# Study guide: a minibinder for an aldehyde-activating protein

The target is an aldehyde-activating protein from Alphaproteobacteria.

Target sequence: MTVLQGSCLCGAVEFEFATEELDVTACHCGQCRRWSGHYWAAFSGPREGLSFTGGEDKVGWFKSSDLARRGFCRECGSALFWHGEGIEAYKDRISVGAGAIKGAPPLQLTQHIFVDDKGCYYEIADGLPQKDA

Starting binder sequence: GPEIGSEEFIEEMGRRLRHDVLEMFPPVPPITDPEDYEEFMRRVKRIARRLFEENFKKAGGSVEEAYERAKKELIKEVQKLLIELHERARRRQ

Computed backbone of the complex, before any changes:
């Protein structure tokens, strides 16, 4: 179990995230690219592993579909969380943006998903596994 | 382009359907077992095509109505499949 420290850009939202899963996935889908400004690189773990050390009331939640919501900082707009609240297999899990983690965390990008929706403005050249969806 | 109702049309609509539904699930934690991932994708592909084709036959010529009905049904099927695969993976532990 690794405990990571994270925040939004402005510091209004601060949190800890306890997880054993340190592999980062880059999601190239249209929702992720439009929401975060590029593919969204995230990792996940039990929702109970997320705890706020400041500014929980500053987190805005946008229902991106009937099944999921995206957490962002209402002060600075940082894209922080994805929660599949309507998906039974994932309602007790949460995804956290790898870029929100402070310091030099032991996170590593290991795969790309939804590459069928990859933006036209970049190439994927890291040799990592790519999944169409 | 593919003629409405042709095999190519049904296949393309199935592809669009599964794309739109699966996008509602990102970023889905990866299905870490490669065989489970391949099974998931194979079954979603087959179910999406079947659901669109069935609803297209029922819809009386409205592609949009057929698509929206099939989409609602596919969302339910994907959730069932994810539960099944999650439970199977847990039993391996």
């Amino acid at each position: 179990m690794t405990v990571l420290q994270g925040s939004c850009l402005c510091g209004a939202v601060e949190f800890e995230f306890a997880t054993e899963e340190l592999d980062v996935t880059a999601c190239h889908c249209g929702q992720c690219r439009r929401w975060s400004g590029h593919y969204w690189a995230a990792f996940s773990g039990p929702r109970e592993g997320l705890s706020f050390t400041g500014g929980e009331d500053k987190v805005g939640w946008f229902k991106s579909s009937d099944l999921a919501r995206r957490g962002f900082c209402r002060e600075c707009g940082s894209a922080l969380f994805w929660h599949g609240e309507g998906i039974e297999a994932y309602k007790d899990r949460i995804s956290v943006g790898a870029g929100a983690i402070k310091g030099a965390p032991p996170l590593q990008l290991t795969q790309h998903i939804f590459v069928d929706d990859k933006g036209c403005y970049y190439e994927i050249a890291d040799g990592l596994p790519q999944k169409d969806a | 382009g593919p003629e409405i109702g042709s095999e190519e049309f049904i296949e393309e609509m199935g592809r669009r359907l599964r794309h739109d539904v699966l996008e509602m699930f990102p970023p889905v934690p990866p299905i870490t077992d490669p065989e489970d991932y391949e099974e998931f994708m194979r079954r979603v592909k087959r179910i999406a095509r079947r659901l669109f084709e069935e609803n297209f036959k029922k819809a009386g010529g409205s592609v949009e109505e057929a698509y929206e009905r099939a989409k609602k049904e596919l969302i339910k099927e994907v959730q069932k499949l994810l539960i099944e695969l999650h439970e199977r993976a847990r039993r391996r532990q």

Every structure below, and every gain, loss or tie in binding, is a computed estimate, not a laboratory measurement.

1. Is this binder a worse binder after the substitution Phe25 to His than the running best, here the starting design, is? Prediction: Yes, it binds much worse. Phe25 sits in helix 1, against the target's Leu67 and Ile87. With His25 the model settles on no clear placement, so no new contacts can be read. A likely reason is that His is more polar than Phe and suits two greasy neighbours less well. Phe25 stays.

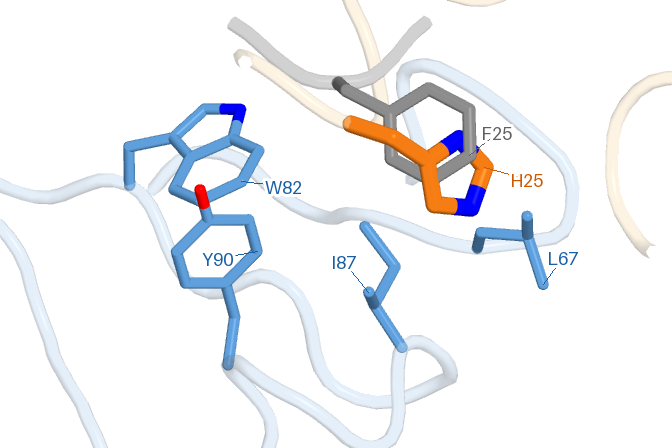
Close-up of Phe25 to His, with the old side chain in gray, the new one in orange, and the target's Leu67, Trp82, Ile87 and Tyr90 in blue. The close-ups each come from a single predicted structure, whose polar contacts are dashed; a bond that most other predictions lack is treated as absent in the text.

2. True or false: the substitutions Phe25 to Met and Ile31 to His, made together, would boost the binder's affinity for the target. Prediction: True, affinity goes up. Met25 keeps the contacts with the target's Leu67 and Ile87. In the loop after helix 1, Ile31 only grazes the target's Lys131, whereas His31 hydrogen-bonds to its Asp23. Nearby, the binder's Leu22 gains the target's Ala133, and Pro27 trades Trp40 and Trp82 for Ile113. The new hydrogen bond may help, since Ile's side chain cannot form one, but the pair is not separated. Both substitutions join the running best.

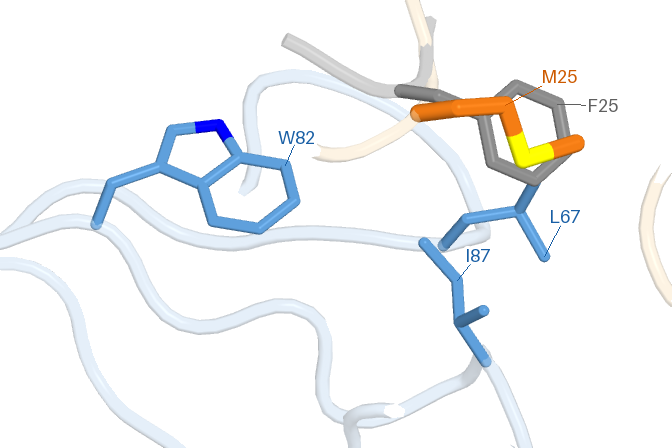
Close-up of Phe25 to Met, with the target's Leu67, Trp82 and Ile87.

3. May I ask you to tell me whether the Leu22 to Ala, Leu82 to Glu mutant binds the target less or more avidly than the running best? Prediction: Much less avidly. Leu22, in helix 1, lies against the target's Phe114 and Ala133; Leu82, in helix 3, touches its Tyr90. The mutant has no clear modelled placement. Both substitutions remove greasy surface, which probably hurts, though nothing here shows which matters more. Both leucines stay.

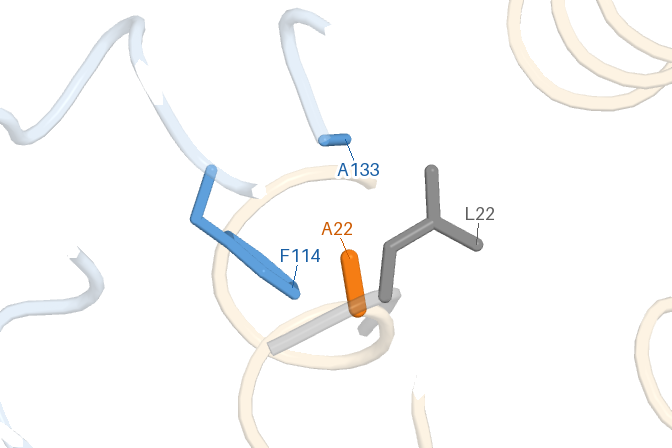
Close-up of Leu22 to Ala, with the target's Phe114 and Ala133.

4. Is this binder a worse binder after Leu22 to Arg and Met25 to Leu than the running best is? Prediction: Yes, it binds much worse. Leu22 rests on the target's Phe114 and Ala133, and Met25 on its Leu67 and Ile87. Again the model gives no dependable placement for either new side chain. A charged Arg is a poor match for Phe114 and Ala133, so it is a reasonable suspect, but Leu25 cannot be cleared. Leu22 and Met25 stay.

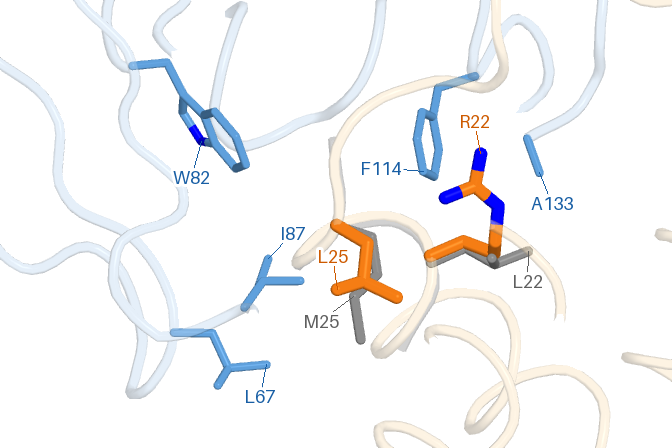
Close-up of Met25 to Leu and Leu22 to Arg, with the target's Leu67, Trp82, Ile87, Phe114 and Ala133.

5. True or false: the substitution Pro26 to Ala would boost the binder's affinity for the target. Prediction: True, affinity goes up. Pro26, in the loop after helix 1, touches the target's Trp82 and Tyr90; Ala26 only grazes Tyr90 and Phe114. The gains lie elsewhere in the binder: Pro27's backbone hydrogen-bonds to the target's Tyr90, Gln79's side chain to the backbone of Gly86, and Ile83 meets Glu88. His19 loses Phe114 and Leu82 loses Tyr90. Perhaps the smaller side chain lets its neighbours settle better. Ala26 joins the running best.

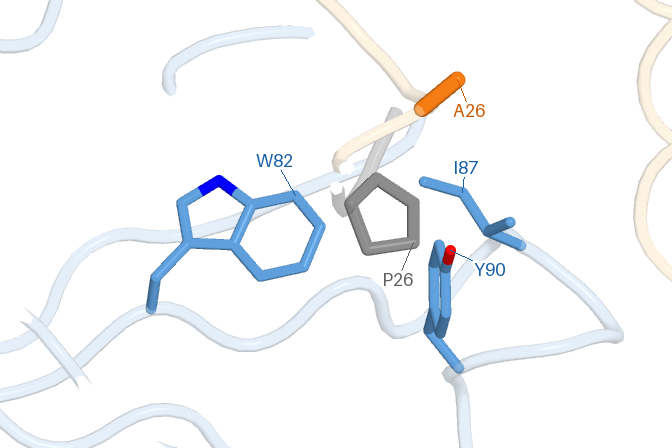
Close-up of Pro26 to Ala, with the target's Trp82, Ile87 and Tyr90.

6. May I ask you to tell me whether the Glu23 to Thr, Met25 to Phe mutant binds the target less or more avidly than the running best? Prediction: About equally avidly. Glu23, in helix 1, touches the target's Cys29, and its side chain hydrogen-bonds to the backbone of Gly30 and Gln31, but it also lies near the like-charged Asp117. Thr23 touches Cys29 and Phe114 without those hydrogen bonds. Phe25 keeps Met25's contacts, while the binder's His19 loses Asp117 and Ile83 loses Ala89. Losing the hydrogen bonds may be offset by losing the charge clash. The running best keeps Glu23 and Met25.

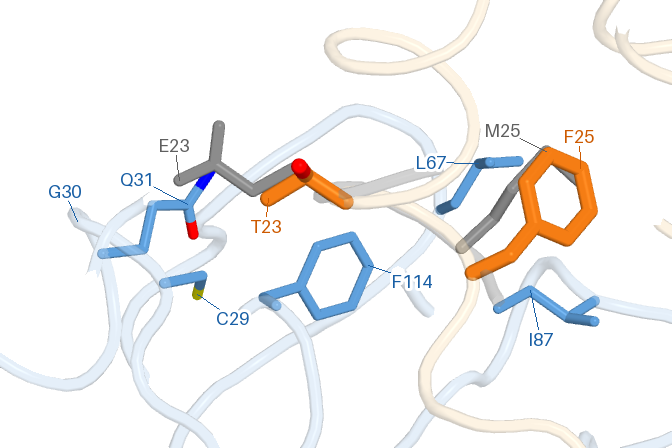
Close-up of Glu23 to Thr and Met25 to Phe, with the target's Cys29, Gly30, Gln31, Leu67, Ile87 and Phe114.

7. Is this binder a worse binder after Pro30 to Glu than the running best is? Prediction: No, it binds about the same. Pro30, in the same loop, has only marginal contact with the target's Thr25 and Gln111. Glu30 hydrogen-bonds to Thr110 but also presses against Asp23, another negative charge. Meanwhile the binder's His31 loses its packing on Asp23, and Ile83 loses Ala89. The new hydrogen bond and the charge repulsion plausibly cancel. Pro30 stays.

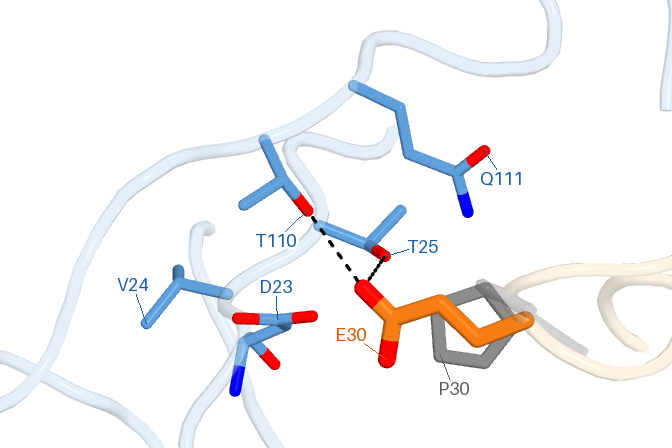
Close-up of Pro30 to Glu, with the target's Asp23, Val24, Thr25, Thr110 and Gln111.

8. True or false: the substitutions Glu23 to Lys and Tyr37 to Trp would boost the binder's affinity for the target. Prediction: False; affinity goes down. Lys23 keeps only faint contact with the target's Gln31, Phe114 and Asp117, losing Glu23's hydrogen bonds to the backbone of Gly30 and Gln31. In helix 2, Tyr37 touches Lys131 and its side chain hydrogen-bonds to the backbone of Asp132 and Ala133; Trp37 only packs, on Lys131 and Ala133. The binder's Ala26 gains Phe114, but Leu22 loses Ala133 and His31 loses Asp23. Lost hydrogen bonds are a likely factor, with the two substitutions' shares unknown. Glu23 and Tyr37 stay.

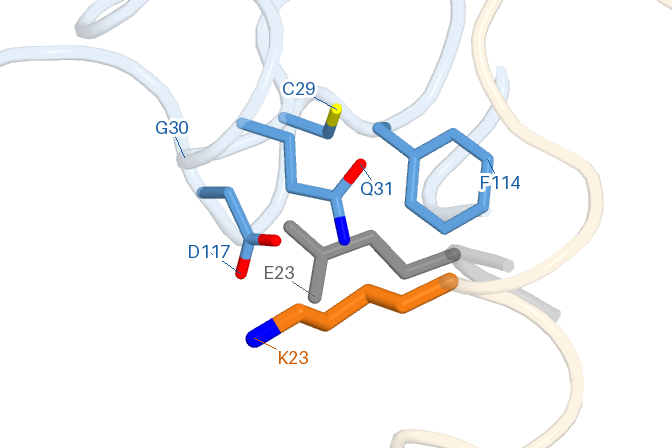
Close-up of Glu23 to Lys, with the target's Cys29, Gly30, Gln31, Phe114 and Asp117.

9. May I ask you to tell me whether the Leu22 to Asn, Met25 to Leu mutant binds the target less or more avidly than the running best? Prediction: Much less avidly. Leu22 still faces the target's Phe114 and Ala133, and Met25 its Leu67 and Ile87; the mutant's own contacts cannot be read, because its modelled placement is unreliable. Polar Asn probably suits Phe114 and Ala133 less than Leu does, although Leu25 may contribute. Neither substitution is kept.

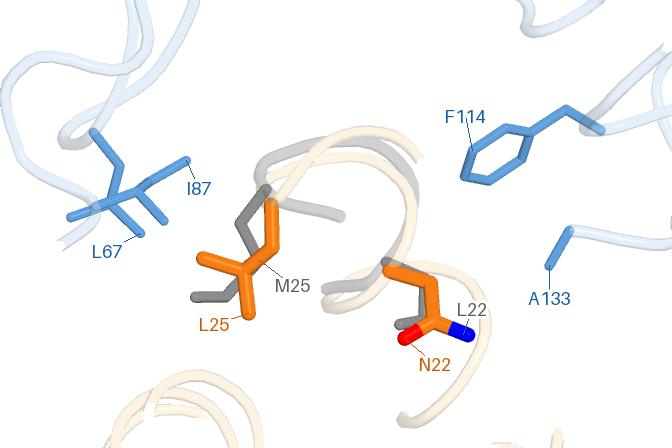
Close-up of Met25 to Leu and Leu22 to Asn, with the target's Leu67, Ile87, Phe114 and Ala133.

10. Is this binder a worse binder after Pro27 to Glu and Thr32 to Ile than the running best is? Prediction: No, it binds about the same. Pro27, in the loop, packs against the target's Ile113 and makes a backbone hydrogen bond to Tyr90. Glu27 keeps that bond, touches Trp82 and Tyr90, and adds a salt bridge with Arg93 and a hydrogen bond to Ser95. Thr32 only grazes Lys131, and Ile32 has no lasting contact. The binder's Leu22 loses Ala133 and His31 loses Asp23, which may offset the new polar contacts. Pro27 and Thr32 stay.

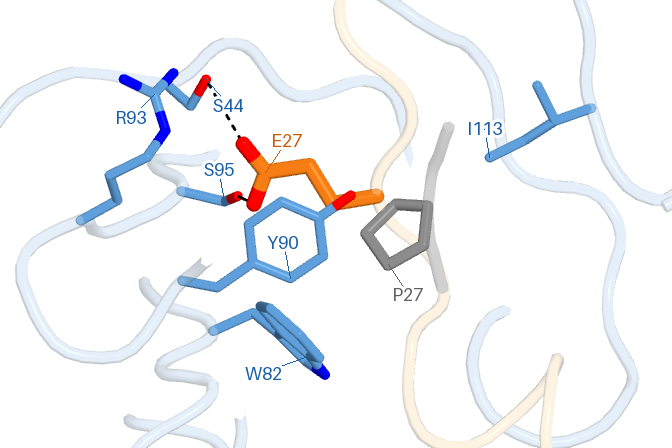
Close-up of Pro27 to Glu, with the target's Ser44, Trp82, Tyr90, Arg93, Ser95 and Ile113.

11. True or false: the substitutions Leu22 to Trp and Val28 to Leu would boost the binder's affinity for the target. Prediction: False; affinity goes down. Trp22 meets the same target residues as Leu22, Phe114 and Ala133. In the loop, Val28 touches Ala133, while Leu28 touches Lys131 and makes a backbone hydrogen bond to Tyr90. Elsewhere in the binder, Ala26 gains Phe114 and Pro30 gains Glu21, but His31 loses Asp23 and Met41 loses Ala133. Trp's extra bulk may disturb its surroundings, though the pair is not separated. Leu22 and Val28 stay.

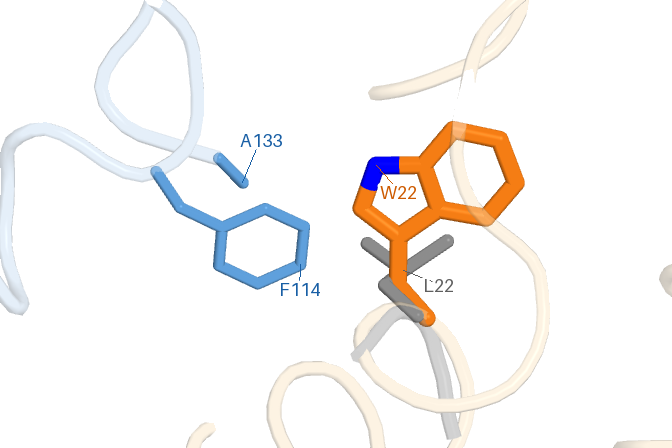
Close-up of Leu22 to Trp, with the target's Phe114 and Ala133.

12. May I ask you to tell me whether the Met25 to Phe, Tyr37 to Trp mutant binds the target less or more avidly than the running best? Prediction: More avidly. Phe25 touches the target's Leu67 and Ile87, just as Met25 does. Trp37 packs on Lys131 and Ala133 but gives up Tyr37's hydrogen bonds to the backbone of Asp132 and Ala133. The binder's Ala26 gains Phe114, while Leu22 loses Ala133, Pro27 loses its backbone hydrogen bond to Tyr90, and Ile83 loses Ala89. These contacts do not explain the gain. Phe25 and Trp37 join the running best.

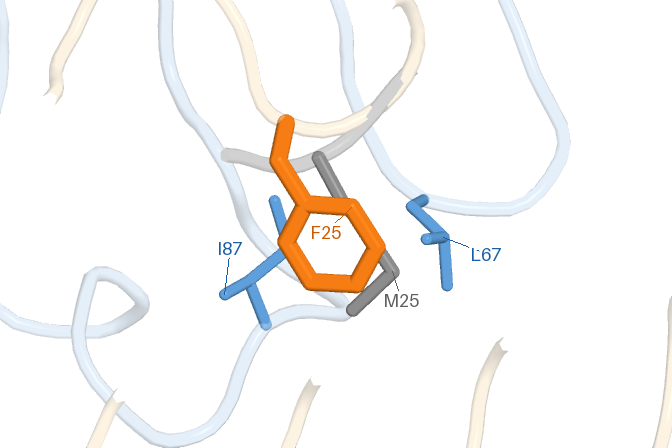
Close-up of Met25 to Phe, with the target's Leu67 and Ile87.

13. Is this binder a worse binder after Glu23 to Gly and Ile75 to Arg than the running best is? Prediction: Yes, it binds much worse. Glu23 touches the target's Cys29, Gln31 and Phe114 and hydrogen-bonds to the backbone of Gly30 and Gln31. Ile75, in helix 3, packs on Leu67. The mutant has no trustworthy modelled placement. Gly has no side chain to replace Glu's bonds, and a charged Arg fits poorly against Leu67; either could be to blame. Glu23 and Ile75 stay.

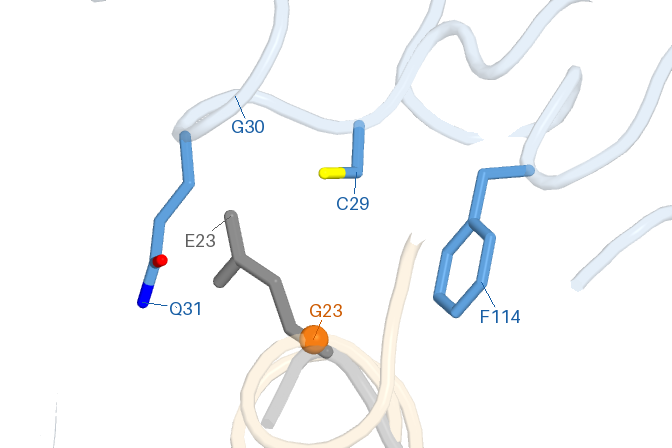
Close-up of Glu23 to Gly, with the target's Cys29, Gly30, Gln31 and Phe114.

14. True or false: the substitutions Ala26 to Ile and Gln79 to Leu would boost the binder's affinity for the target. Prediction: False; affinity drops sharply. Ile26 still touches the target's Phe114, as Ala26 does. In helix 3, Gln79's side chain hydrogen-bonds to the backbone of the target's Gly86 and Glu88; Leu79 packs on Ile87 instead. The binder's Ile83 loses Glu88, and its His86 loses Tyr90. Leu's side chain cannot hydrogen-bond, a probable part of the loss, but Ile26 came with it. Ala26 and Gln79 stay.

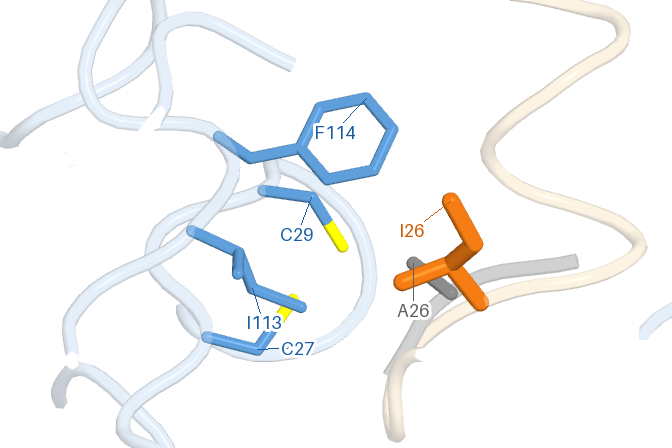
Close-up of Ala26 to Ile, with the target's Cys27, Cys29, Ile113 and Phe114.

15. May I ask you to tell me whether the Gln79 to Arg mutant binds the target less or more avidly than the running best? Prediction: Less avidly. Arg79 forms a salt bridge with the target's Glu88 but gives up Gln79's hydrogen bonds to the backbone of Gly86 and Glu88. The binder's Met41 also loses Ala133. It seems the salt bridge does not repay the lost hydrogen bonds. Gln79 stays.

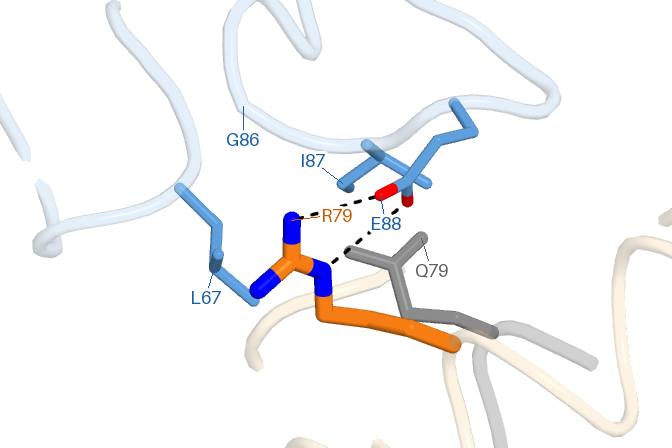
Close-up of Gln79 to Arg, with the target's Leu67, Gly86, Ile87 and Glu88.

16. Is this binder a worse binder after Glu23 to Gln and Ala26 to Leu than the running best is? Prediction: Yes, it binds worse. Gln23 keeps Glu23's packing and its hydrogen bonds to the target's backbone at Gly30 and Gln31, and removes the like charge near Asp117. Leu26 shifts from Phe114 to Tyr90. Because Gln23's contacts hold, the larger side chain at 26 is the likelier culprit, but this is not isolated. Glu23 and Ala26 stay.

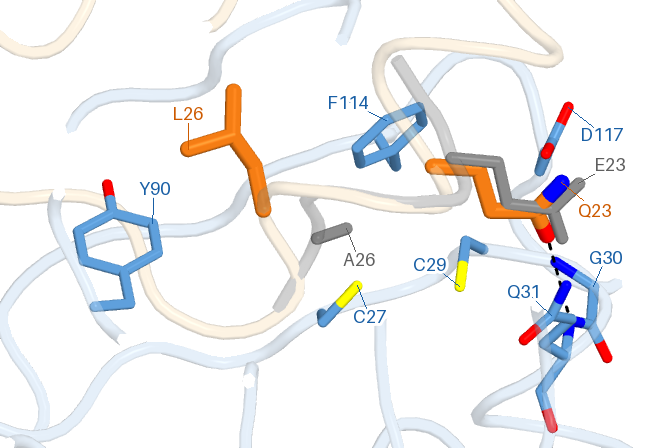
Close-up of Glu23 to Gln and Ala26 to Leu, with the target's Cys27, Cys29, Gly30, Gln31, Tyr90, Phe114 and Asp117.

17. True or false: the substitutions His31 to Leu and Trp37 to Tyr would boost the binder's affinity for the target. Prediction: True, affinity goes up. His31 packs on the target's Asp23 and Gln111 and hydrogen-bonds to Thr110 and Gln111; Leu31 has no lasting contact. Tyr37 keeps Lys131 but not Ala133. The binder's Phe25 gains Tyr90 and Ile83 gains Ala89, while Glu23 loses Phe114, Met24 loses Ser65 and His86 loses Tyr90. The contacts do not account for the improvement. Leu31 and Tyr37 join the running best.

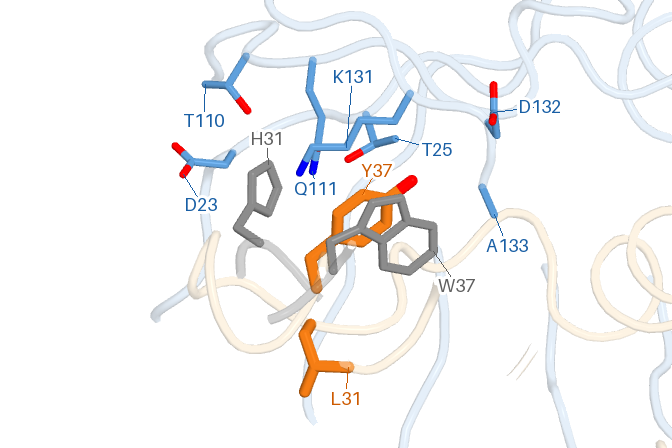
Close-up of Trp37 to Tyr and His31 to Leu, with the target's Asp23, Thr25, Thr110, Gln111, Lys131, Asp132 and Ala133.

18. May I ask you to tell me whether the Pro29 to Ile, Ile83 to Thr mutant binds the target less or more avidly than the running best? Prediction: Much less avidly. Pro29, in the loop, packs on the target's Thr25, while Ile29 only grazes Tyr90. In helix 3, Ile83 packs on Glu88 and Ala89; Thr83 barely reaches them. The binder's Met24 gains Ser65, but Phe25 loses Tyr90. Thr's smaller, more polar side chain may explain part of the loss, with Ile29's share unknown. Pro29 and Ile83 stay.

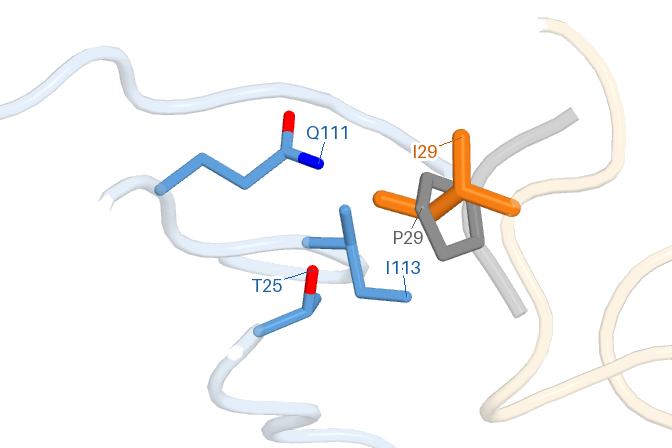
Close-up of Pro29 to Ile, with the target's Thr25, Gln111 and Ile113.

The overall best is the mutant from paragraph 17, predicted to bind far better than the starting design. It differs from the start only in Ala26 and Leu31, since positions 25 and 37 have returned to Phe and Tyr.

Final binder sequence: GPEIGSEEFIEEMGRRLRHDVLEMFAPVPPLTDPEDYEEFMRRVKRIARRLFEENFKKAGGSVEEAYERAKKELIKEVQKLLIELHERARRRQ

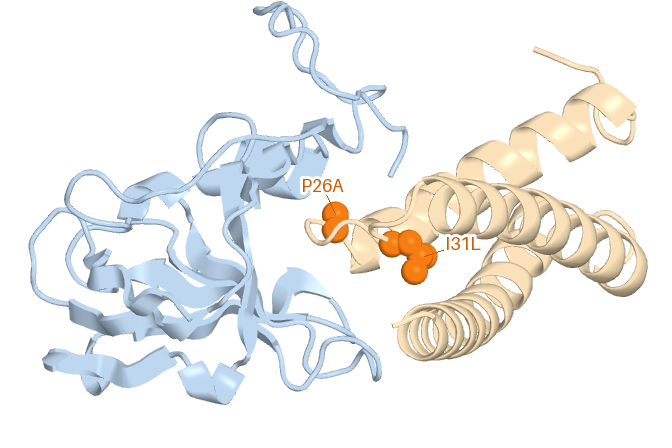
The whole final complex, with the target in pale blue, the binder in pale orange, and the side chains that differ from the start as orange spheres.

What does this target want from a binder? The predictions favor greasy side chains in helix 1: Leu at 22, facing the target's Phe114, and Phe or Met at 25, facing Leu67 and Ile87. His at 25 is costly by itself; Ala, Arg, Asn and Trp at 22 all appear in losing pairs. In helix 3, Ile75 and Ile83 look worth keeping, though their replacements were tested only in pairs.

Hydrogen bonds to the target's backbone matter too. Gln79 is favored over Arg in a direct test, and Leu there fares badly in a pair. Glu23 is the safest choice at its position, although Thr is tolerated alongside Phe25.

In the loop, small Ala at 26 beats Pro directly, while Ile and Leu there appear only in losing pairs. Glu is tolerated at 30, and at 27 alongside Ile32. Position 37 accepts Tyr or Trp, depending on its partners, and the best residue at 31 remains unexplained. Above all, the predictions advise against placing polar or charged groups on the greasy patches, and against trading backbone hydrogen bonds for a single salt bridge.